The target is the tail terminator, with the sequence: MSARHFIYGSMVEDSELLELVGELNPRIFAKKTMTSSKEIHPFIVYKLGNETLEVANEEWEASRQFFQIWVHDYHDSDTGDYETIDKVIERLRKIFYLKNSKEEGVWITNWVETSQDLNDDTLNTLFKYVRFQLIRRAQ

The starting nanobody, numbered sequentially rather than by an antibody scheme, is: QVQLQESGGGLVQPGGSLRLSCAASGSLENIHPMGWYRQAPGKQRELVAAIRYSGSAAYADSVKGRFTISRDNAKNTVYLQMNSLKPEDTAVYYCTAYDFLIDENYWGQGTQVTVSS

Predicted structure:
């Protein structure tokens, strides 16, 4: 099982997150794409960062890998704000609070940073990102 | 790379029941969740039920309380138990498997469900 499976699975299996991004068809994406349903928001995009050696000994190795989650909400001049985005980010911080998984070999996750308020003029969205790290057994 | 084989469709009277099955094979490591769409004549496809690897399920409002989705992970098979069927449930039902790496579904060939008095 991969780090991608762990990250996606942790989000899609969380009922409180799904209340925010859709229960039946969750708006959680591996690729940043323009969807045909701009009325349906907020949505999440996630990406893995570099994986680096954390520790090694004669029995096993552990790696460190960052992952980043963007939370977008479509901007409407009359209704756009960061309130829903902040709720999603707070739920993500709870999902990945010191999380582990024996199946994926994840020892722990840690929050690293949450971005300032941002906007994307190409997507016409408000957004923020949250960055985490995970430490997992390489072998 | 994913193949989906559906079965269990047919003709049934209103108030009756059917159970659909979908067996998945191929490269399943990026598949999460699986589900059922339906398409009635002249209508767009709609997602009616989805089930996650844990067994946690979600339903469209139009089928809540009447349909139950379940899965057997050992057989890579998903089931849709459809009870209290109504004429408006008449549709082609498609099994789907969501590839979370590319954000797209694989689709089965569809199985016809007809509910008529």
């Amino acid at each position: 099982m991969s780090a991608r499976h762990f990250i996606y699975g942790s989000m899609v299996e969380d009922s409180e997150l799904l209340e925010l991004v859709g229960e039946l068809n969750p708006r959680i994406f591996a690729k940043k794409t323009m969807t045909s349903s701009k009325e349906i928001h907020p949505f999440i995009v996630y990406k893995l960062g570099n994986e680096t050696l954390e520790v090694a000994n004669e029995e096993w190795e552990a790696s460190r890998q960052f992952f980043q989650i963007w939370v977008h909400d479509y901007h409407d001049s009359d209704t756009g704000d960061y309130e829903t985005i902040d709720k999603v980010i707070e739920r993500l911080r709870k999902i990945f609070y010191l999380k582990n998984s024996k199946e994926e070999g994840v020892w722990i996750t840690n929050w690293v940073e949450t971005s300032q308020d941002l906007n994307d003029d190409t997507l016409n969205t408000l957004f923020k990102y949250v960055r985490f790290q995970l430490i997992r057994r390489a072998q | 790379q994913v193949q989906l084989q559906e079965s269990g469709g047919g003709l049934v009277q209103p108030g009756g029941s059917l159970r659909l099955s979908c067996a998945a094979s191929g490269s399943l490591e990026n598949i999460h969740p699986m589900g059922w769409y339906r398409q009635a004549p002249g209508k767009q496809r709609e997602l009616v039920a989805a089930i996650r690897y844990s067994g946690s399920a979600a339903y469209a409002d139009s089928v809540k309380g009447r349909f139950t989705i379940s899965r057997d992970n050992a057989k890579n098979t998903v089931y849709l138990q459809m009870n209290s069927l109504k004429p408006e449930d008449t549709a082609v039902y498609y099994c789907t498997a969501y590839d979370f790496l590319i954000d797209e579904n694989y689709w089965g060939q569809g199985t016809q469900v007809t509910v008529s008095s």

All structures are computed, and every outcome is a prediction drawn from a modelled interface rather than a measurement.

## Candidate 1

The change p.Asp103Asn alters a binder CDR3 aspartate that rests against target Phe29 and Ala30 and hydrogen-bonds to the backbone of Ala30 and Lys31. The candidate scores far below the starting design, which remains the baseline. Asparagine retains only the Phe29 contact, suggesting that this target loop prefers a charged carboxylate, a good acceptor for backbone NH groups.

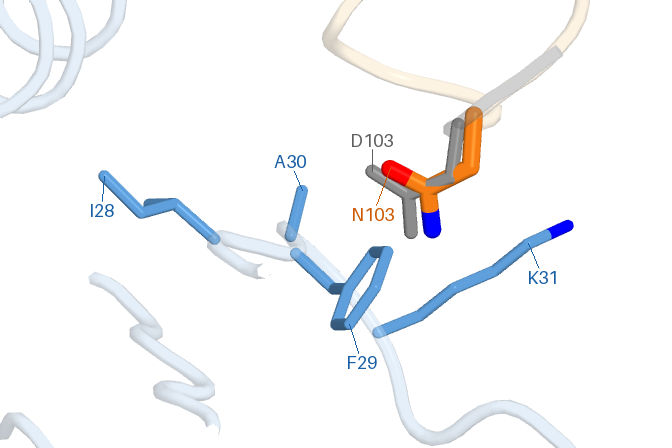
The change p.Asp103Asn, old side chain gray and new orange, beside target Ile28 to Lys31 in blue. Each close-up shows one of several predicted models, with close polar atoms joined by dashes; the description keeps to bonds found in a majority of the models.

## Candidate 2

Here p.Asp103Asn is paired with p.Ile102Leu, at a binder residue that only grazes target Lys31. The pair ranks far lower than the baseline. Leucine stays equally peripheral, while asparagine bonds to the target backbone at Ala30 but not Lys31. The missing carboxylate is again the likely cause.

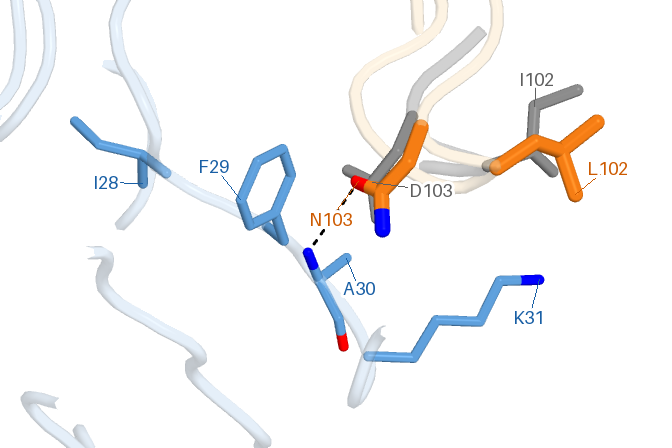
The changes p.Ile102Leu and p.Asp103Asn near target Ile28 to Lys31.

## Candidate 3

In CDR2, p.Ala58Ile replaces an alanine lying against target Glu23 and Leu24, and p.Tyr59Arg a tyrosine that brushes Leu24. Together they are predicted to destabilize the complex greatly. Isoleucine keeps only Leu24, arginine finds no lasting partner, and binder His32 loses its hydrogen bonds to target Tyr8 and Glu13. Bulk at position 58 may displace the binder, although the two changes are not separated.

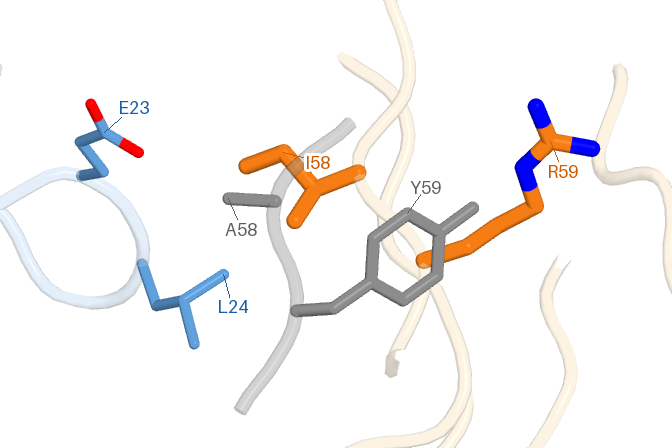
The changes p.Ala58Ile and p.Tyr59Arg with target Glu23 and Leu24.

## Candidate 4

The change p.Arg52His shortens a CDR2 side chain that lies across target Val12, Glu13 and Leu18 and hydrogen-bonds to the Glu23 backbone. It is expected to hurt severely. The variant cannot be placed reliably on the target, plausibly because histidine lacks the reach to supply both the packing and the bond.

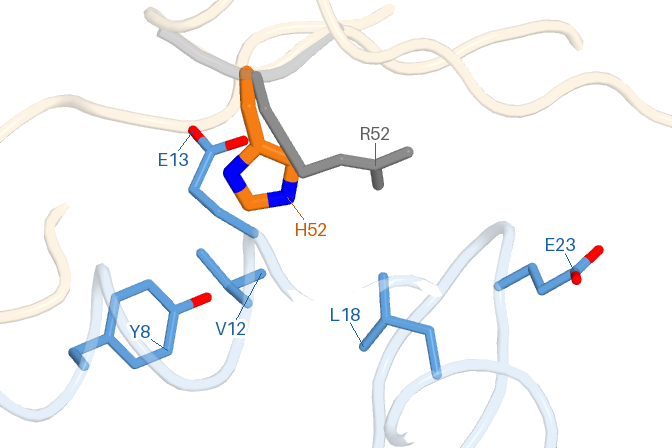
The p.Arg52His variant laid onto the baseline pose, with target Tyr8, Val12, Glu13, Leu18 and Glu23.

## Candidate 5

Binder Tyr53, in marginal contact with target Glu13, is replaced in p.Tyr53Arg. This candidate ranks higher and becomes the baseline. Arg53 bonds to Glu13 through its backbone, and binder Glu29 and Asn30 gain hydrogen bonds to target His5. Meanwhile, binder Tyr98 and Asp103 lose their packing against target Tyr8 and Ala30, respectively. No salt bridge appears, so the benefit may come from a reseating of the loops.

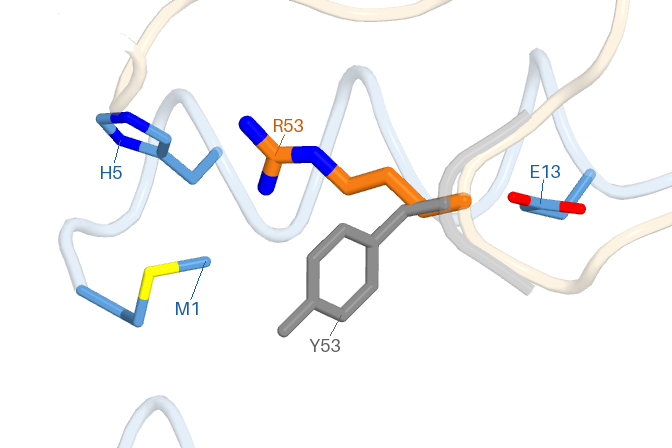
The change p.Tyr53Arg with target Met1, His5 and Glu13.

## Candidate 6

In CDR3, p.Phe100Ile removes an aromatic ring that sits against target His5 and Tyr8. The candidate scores about level with the baseline and is not retained. Isoleucine contacts both residues and target Arg4, while contacts elsewhere are both gained and lost. Aromaticity therefore seems dispensable here.

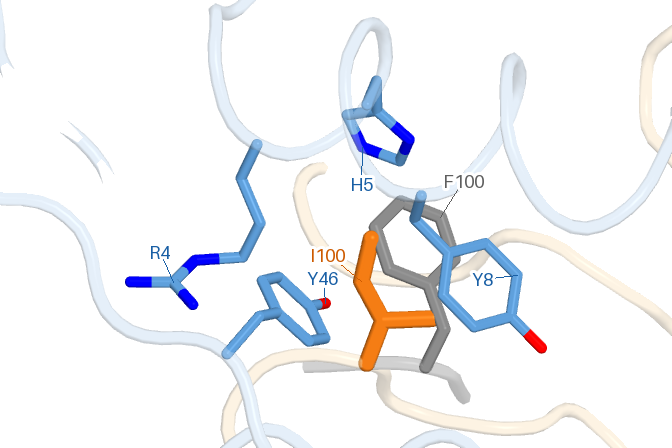
The change p.Phe100Ile with target Arg4, His5, Tyr8 and Tyr46.

## Candidate 7

The change p.Ala58Leu enlarges the binder residue that meets target Glu23 and Leu24. It is predicted to diminish binding sharply, and no dependable binding arrangement emerges. Taken with the isoleucine in candidate 3, this suggests that the target loop approaches too closely to admit a bulky side chain.

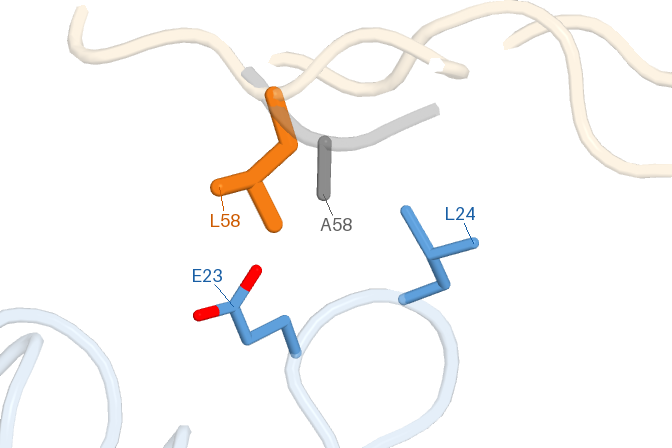
The change p.Ala58Leu beside target Glu23 and Leu24.

## Candidate 8

In CDR1, p.Glu29Val replaces a glutamate whose backbone hydrogen-bonds to target His5. The ranking is essentially unchanged, and the baseline stands. Valine only skims His5, while binder Asp103 regains its packing against target Ala30. Either the lost bond contributes little or the regained contact offsets it.

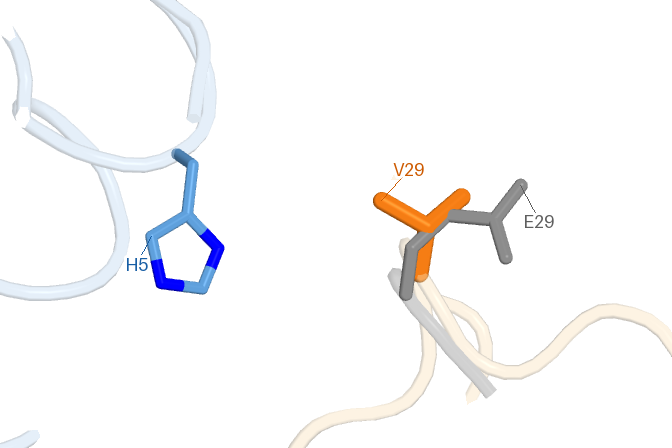
The change p.Glu29Val beside target His5.

## Candidate 9

Binder Ser54 hydrogen-bonds to target Glu13 through both backbone and hydroxyl, and p.Ser54Arg substitutes a long, positively charged side chain. The result scores below the baseline. Arginine keeps the backbone bond and leans on Glu13, but the side-chain bond disappears, as does packing between binder His32 and Glu13. A short, well-placed donor apparently suits this carboxylate better than an opposite charge does.

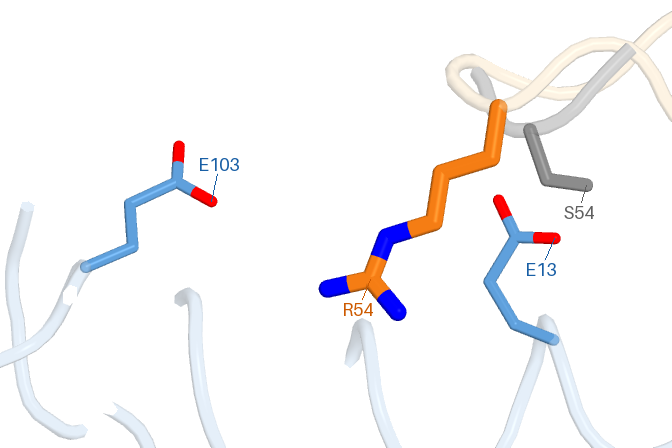
The change p.Ser54Arg with the target's Glu13 and Glu103.

## Candidate 10

This candidate combines p.Ser54Thr, at the serine bonded to target Glu13, with p.Phe100Trp, at the ring against target His5 and Tyr8. It ranks far lower, and its position on the target is uncertain. Either the added methyl group or the larger ring could crowd the interface, and this pair alone cannot distinguish them.

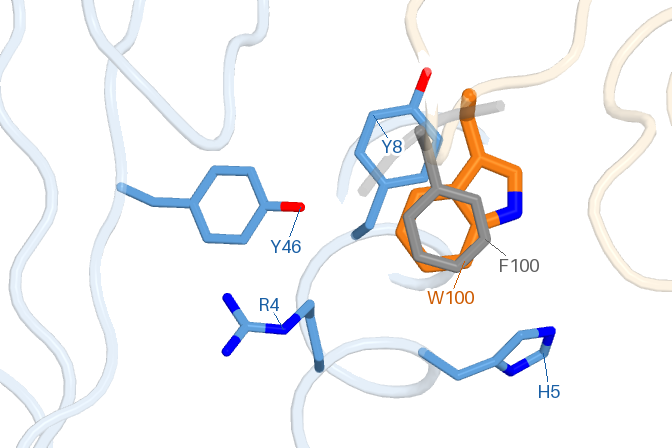
The change p.Phe100Trp with target Arg4, His5, Tyr8 and Tyr46.

## Candidate 11

The change p.Ser56Gly removes a CDR2 side chain that lightly touches target Glu13. It is expected neither to help nor to hurt, and serine stays. Glycine makes no persistent contact, while binder Arg52 trades its bond to the target Glu23 backbone for a salt bridge with Glu13, seemingly an even exchange.

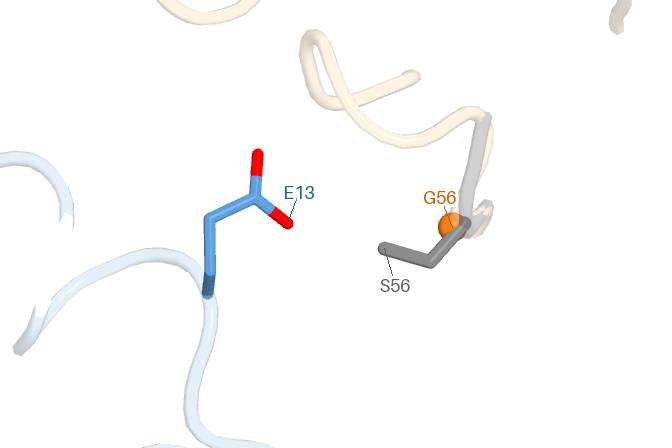
The change p.Ser56Gly near target Glu13.

## Candidate 12

Now p.Phe100Trp is made alone, enlarging the binder ring that meets target His5 and Tyr8. The change is predicted to destabilize the complex severely, and again no reliable placement results. The indole is probably too large for this site. Tryptophan thus suffices to explain candidate 10, leaving the effect of threonine at position 54 unknown.

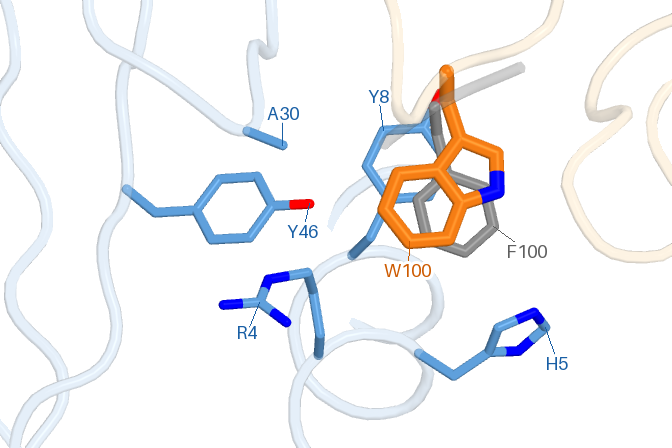
The change p.Phe100Trp with target Arg4, His5, Tyr8, Ala30 and Tyr46.

## Candidate 13

The changes p.Tyr59Ile and p.Ile102Thr replace a tyrosine at the edge of target Leu24 and an isoleucine that, in this baseline, rests against target Lys31. The combination ranks lower. Position 59 remains marginal, and threonine makes only glancing contact with Lys31. Lost nonpolar packing along the lysine may be responsible, but neither change is isolated.

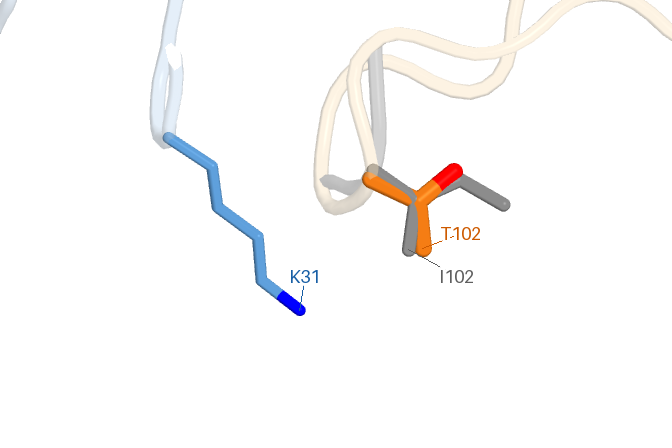
The change p.Ile102Thr beside target Lys31.

## Candidate 14

With p.Asp103Glu, a methylene is added to the binder acid that contacts target Phe29 and bonds to the backbone of Ala30, Lys31 and Lys32. The change is predicted to boost binding and joins Arg53 in the baseline. Glutamate preserves those bonds, packs along the loop from Phe29 to Lys32, and adds a bond from its own backbone to Lys32. Extra reach with the charge intact probably improves the fit.

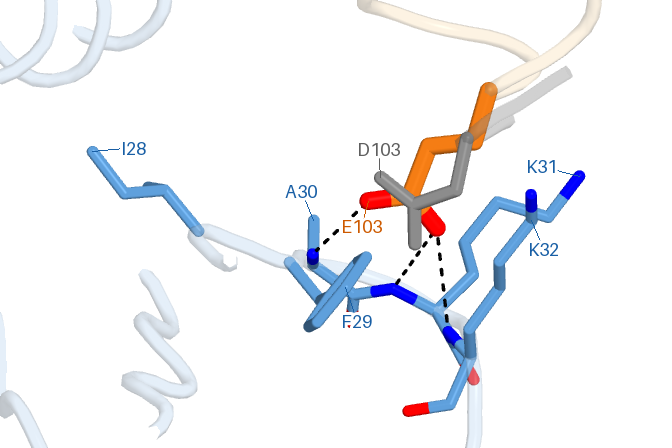
The change p.Asp103Glu alongside target Ile28 to Lys32.

## Candidate 15

In CDR3, p.Tyr98Asn replaces a tyrosine now in slight contact with target Tyr8, and p.Phe100Leu the ring against target His5 and Tyr8. This candidate scores far below the baseline and yields no trustworthy arrangement. Since isoleucine is tolerated at position 100, the loss of Tyr98, perhaps a support for the loop, is suspect, although leucine may itself fit poorly.

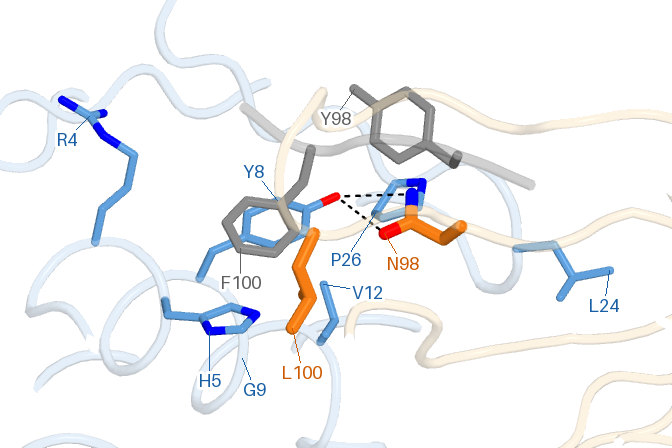
The changes p.Tyr98Asn and p.Phe100Leu with target residues including Arg4, His5, Tyr8 and Val12.

## Candidate 16

In CDR1, p.His32Phe replaces a histidine that contacts target Tyr8, Val12 and Glu13, bonding to Glu13 by its side chain and to Tyr8 by its backbone. Alongside it, p.Pro33Gln replaces a proline that scarcely reaches Tyr8. The pair scores above the baseline and is kept. Phe32 gives up those bonds but covers target His5, Tyr8, Gly9 and Val12, while Gln33 bonds to the target Leu24 backbone. The ring plausibly suits the helix face left open by Gly9, but credit cannot be assigned to either change alone.

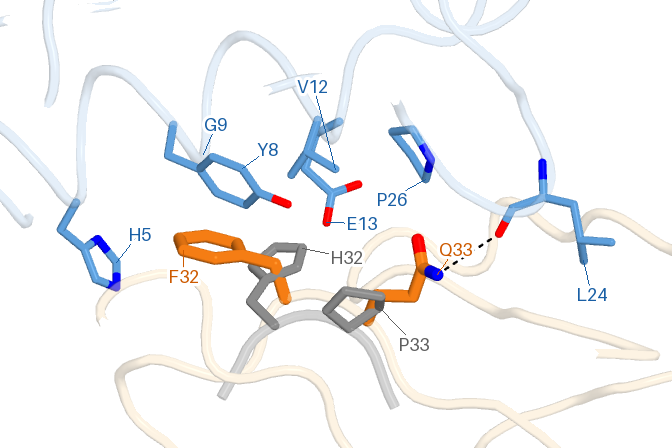
The changes p.His32Phe and p.Pro33Gln with target residues including His5, Tyr8, Gly9, Val12 and Leu24.

## The resulting design

The best design overall is candidate 16, which carries p.His32Phe, p.Pro33Gln, p.Tyr53Arg and p.Asp103Glu. It ranks far higher than the starting nanobody, and its interface is predicted with confidence.

Its sequence is: QVQLQESGGGLVQPGGSLRLSCAASGSLENIFQMGWYRQAPGKQRELVAAIRRSGSAAYADSVKGRFTISRDNAKNTVYLQMNSLKPEDTAVYYCTAYDFLIEENYWGQGTQVTVSS

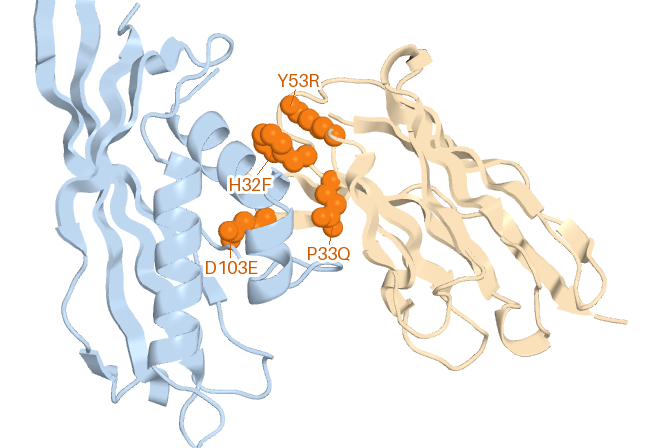
The whole final complex, with the target pale blue, the binder pale orange and side chains that differ from the start as orange spheres.

Against the target helix from Arg4 to Glu13, the predictions favor hydrophobic side chains of suitable size. Binder position 100 accepts phenylalanine or isoleucine, and Phe32 is favored in combination with Gln33. Around target Glu13 and the Glu23 to Asn25 loop, the preferred binder has a long arginine at 52, another arginine at 53, a small hydrogen-bond donor in Ser54 and a compact Ala58, with framework Leu47 lying against target Leu24 and Asn25. The target loop from Phe29 to Lys32 favors an acid at binder position 103, preferably glutamate, which in the final model contacts Phe29 and Lys31 and bonds to the Ala30 backbone.

The predictions argue against histidine at binder position 52, arginine at 54, bulk at 58, tryptophan at 100 and a neutral amide at 103. Replacing Tyr98 or Ile102 with a smaller polar residue also warrants caution, although that evidence comes only from paired changes. Positions 29 and 56 appear more forgiving.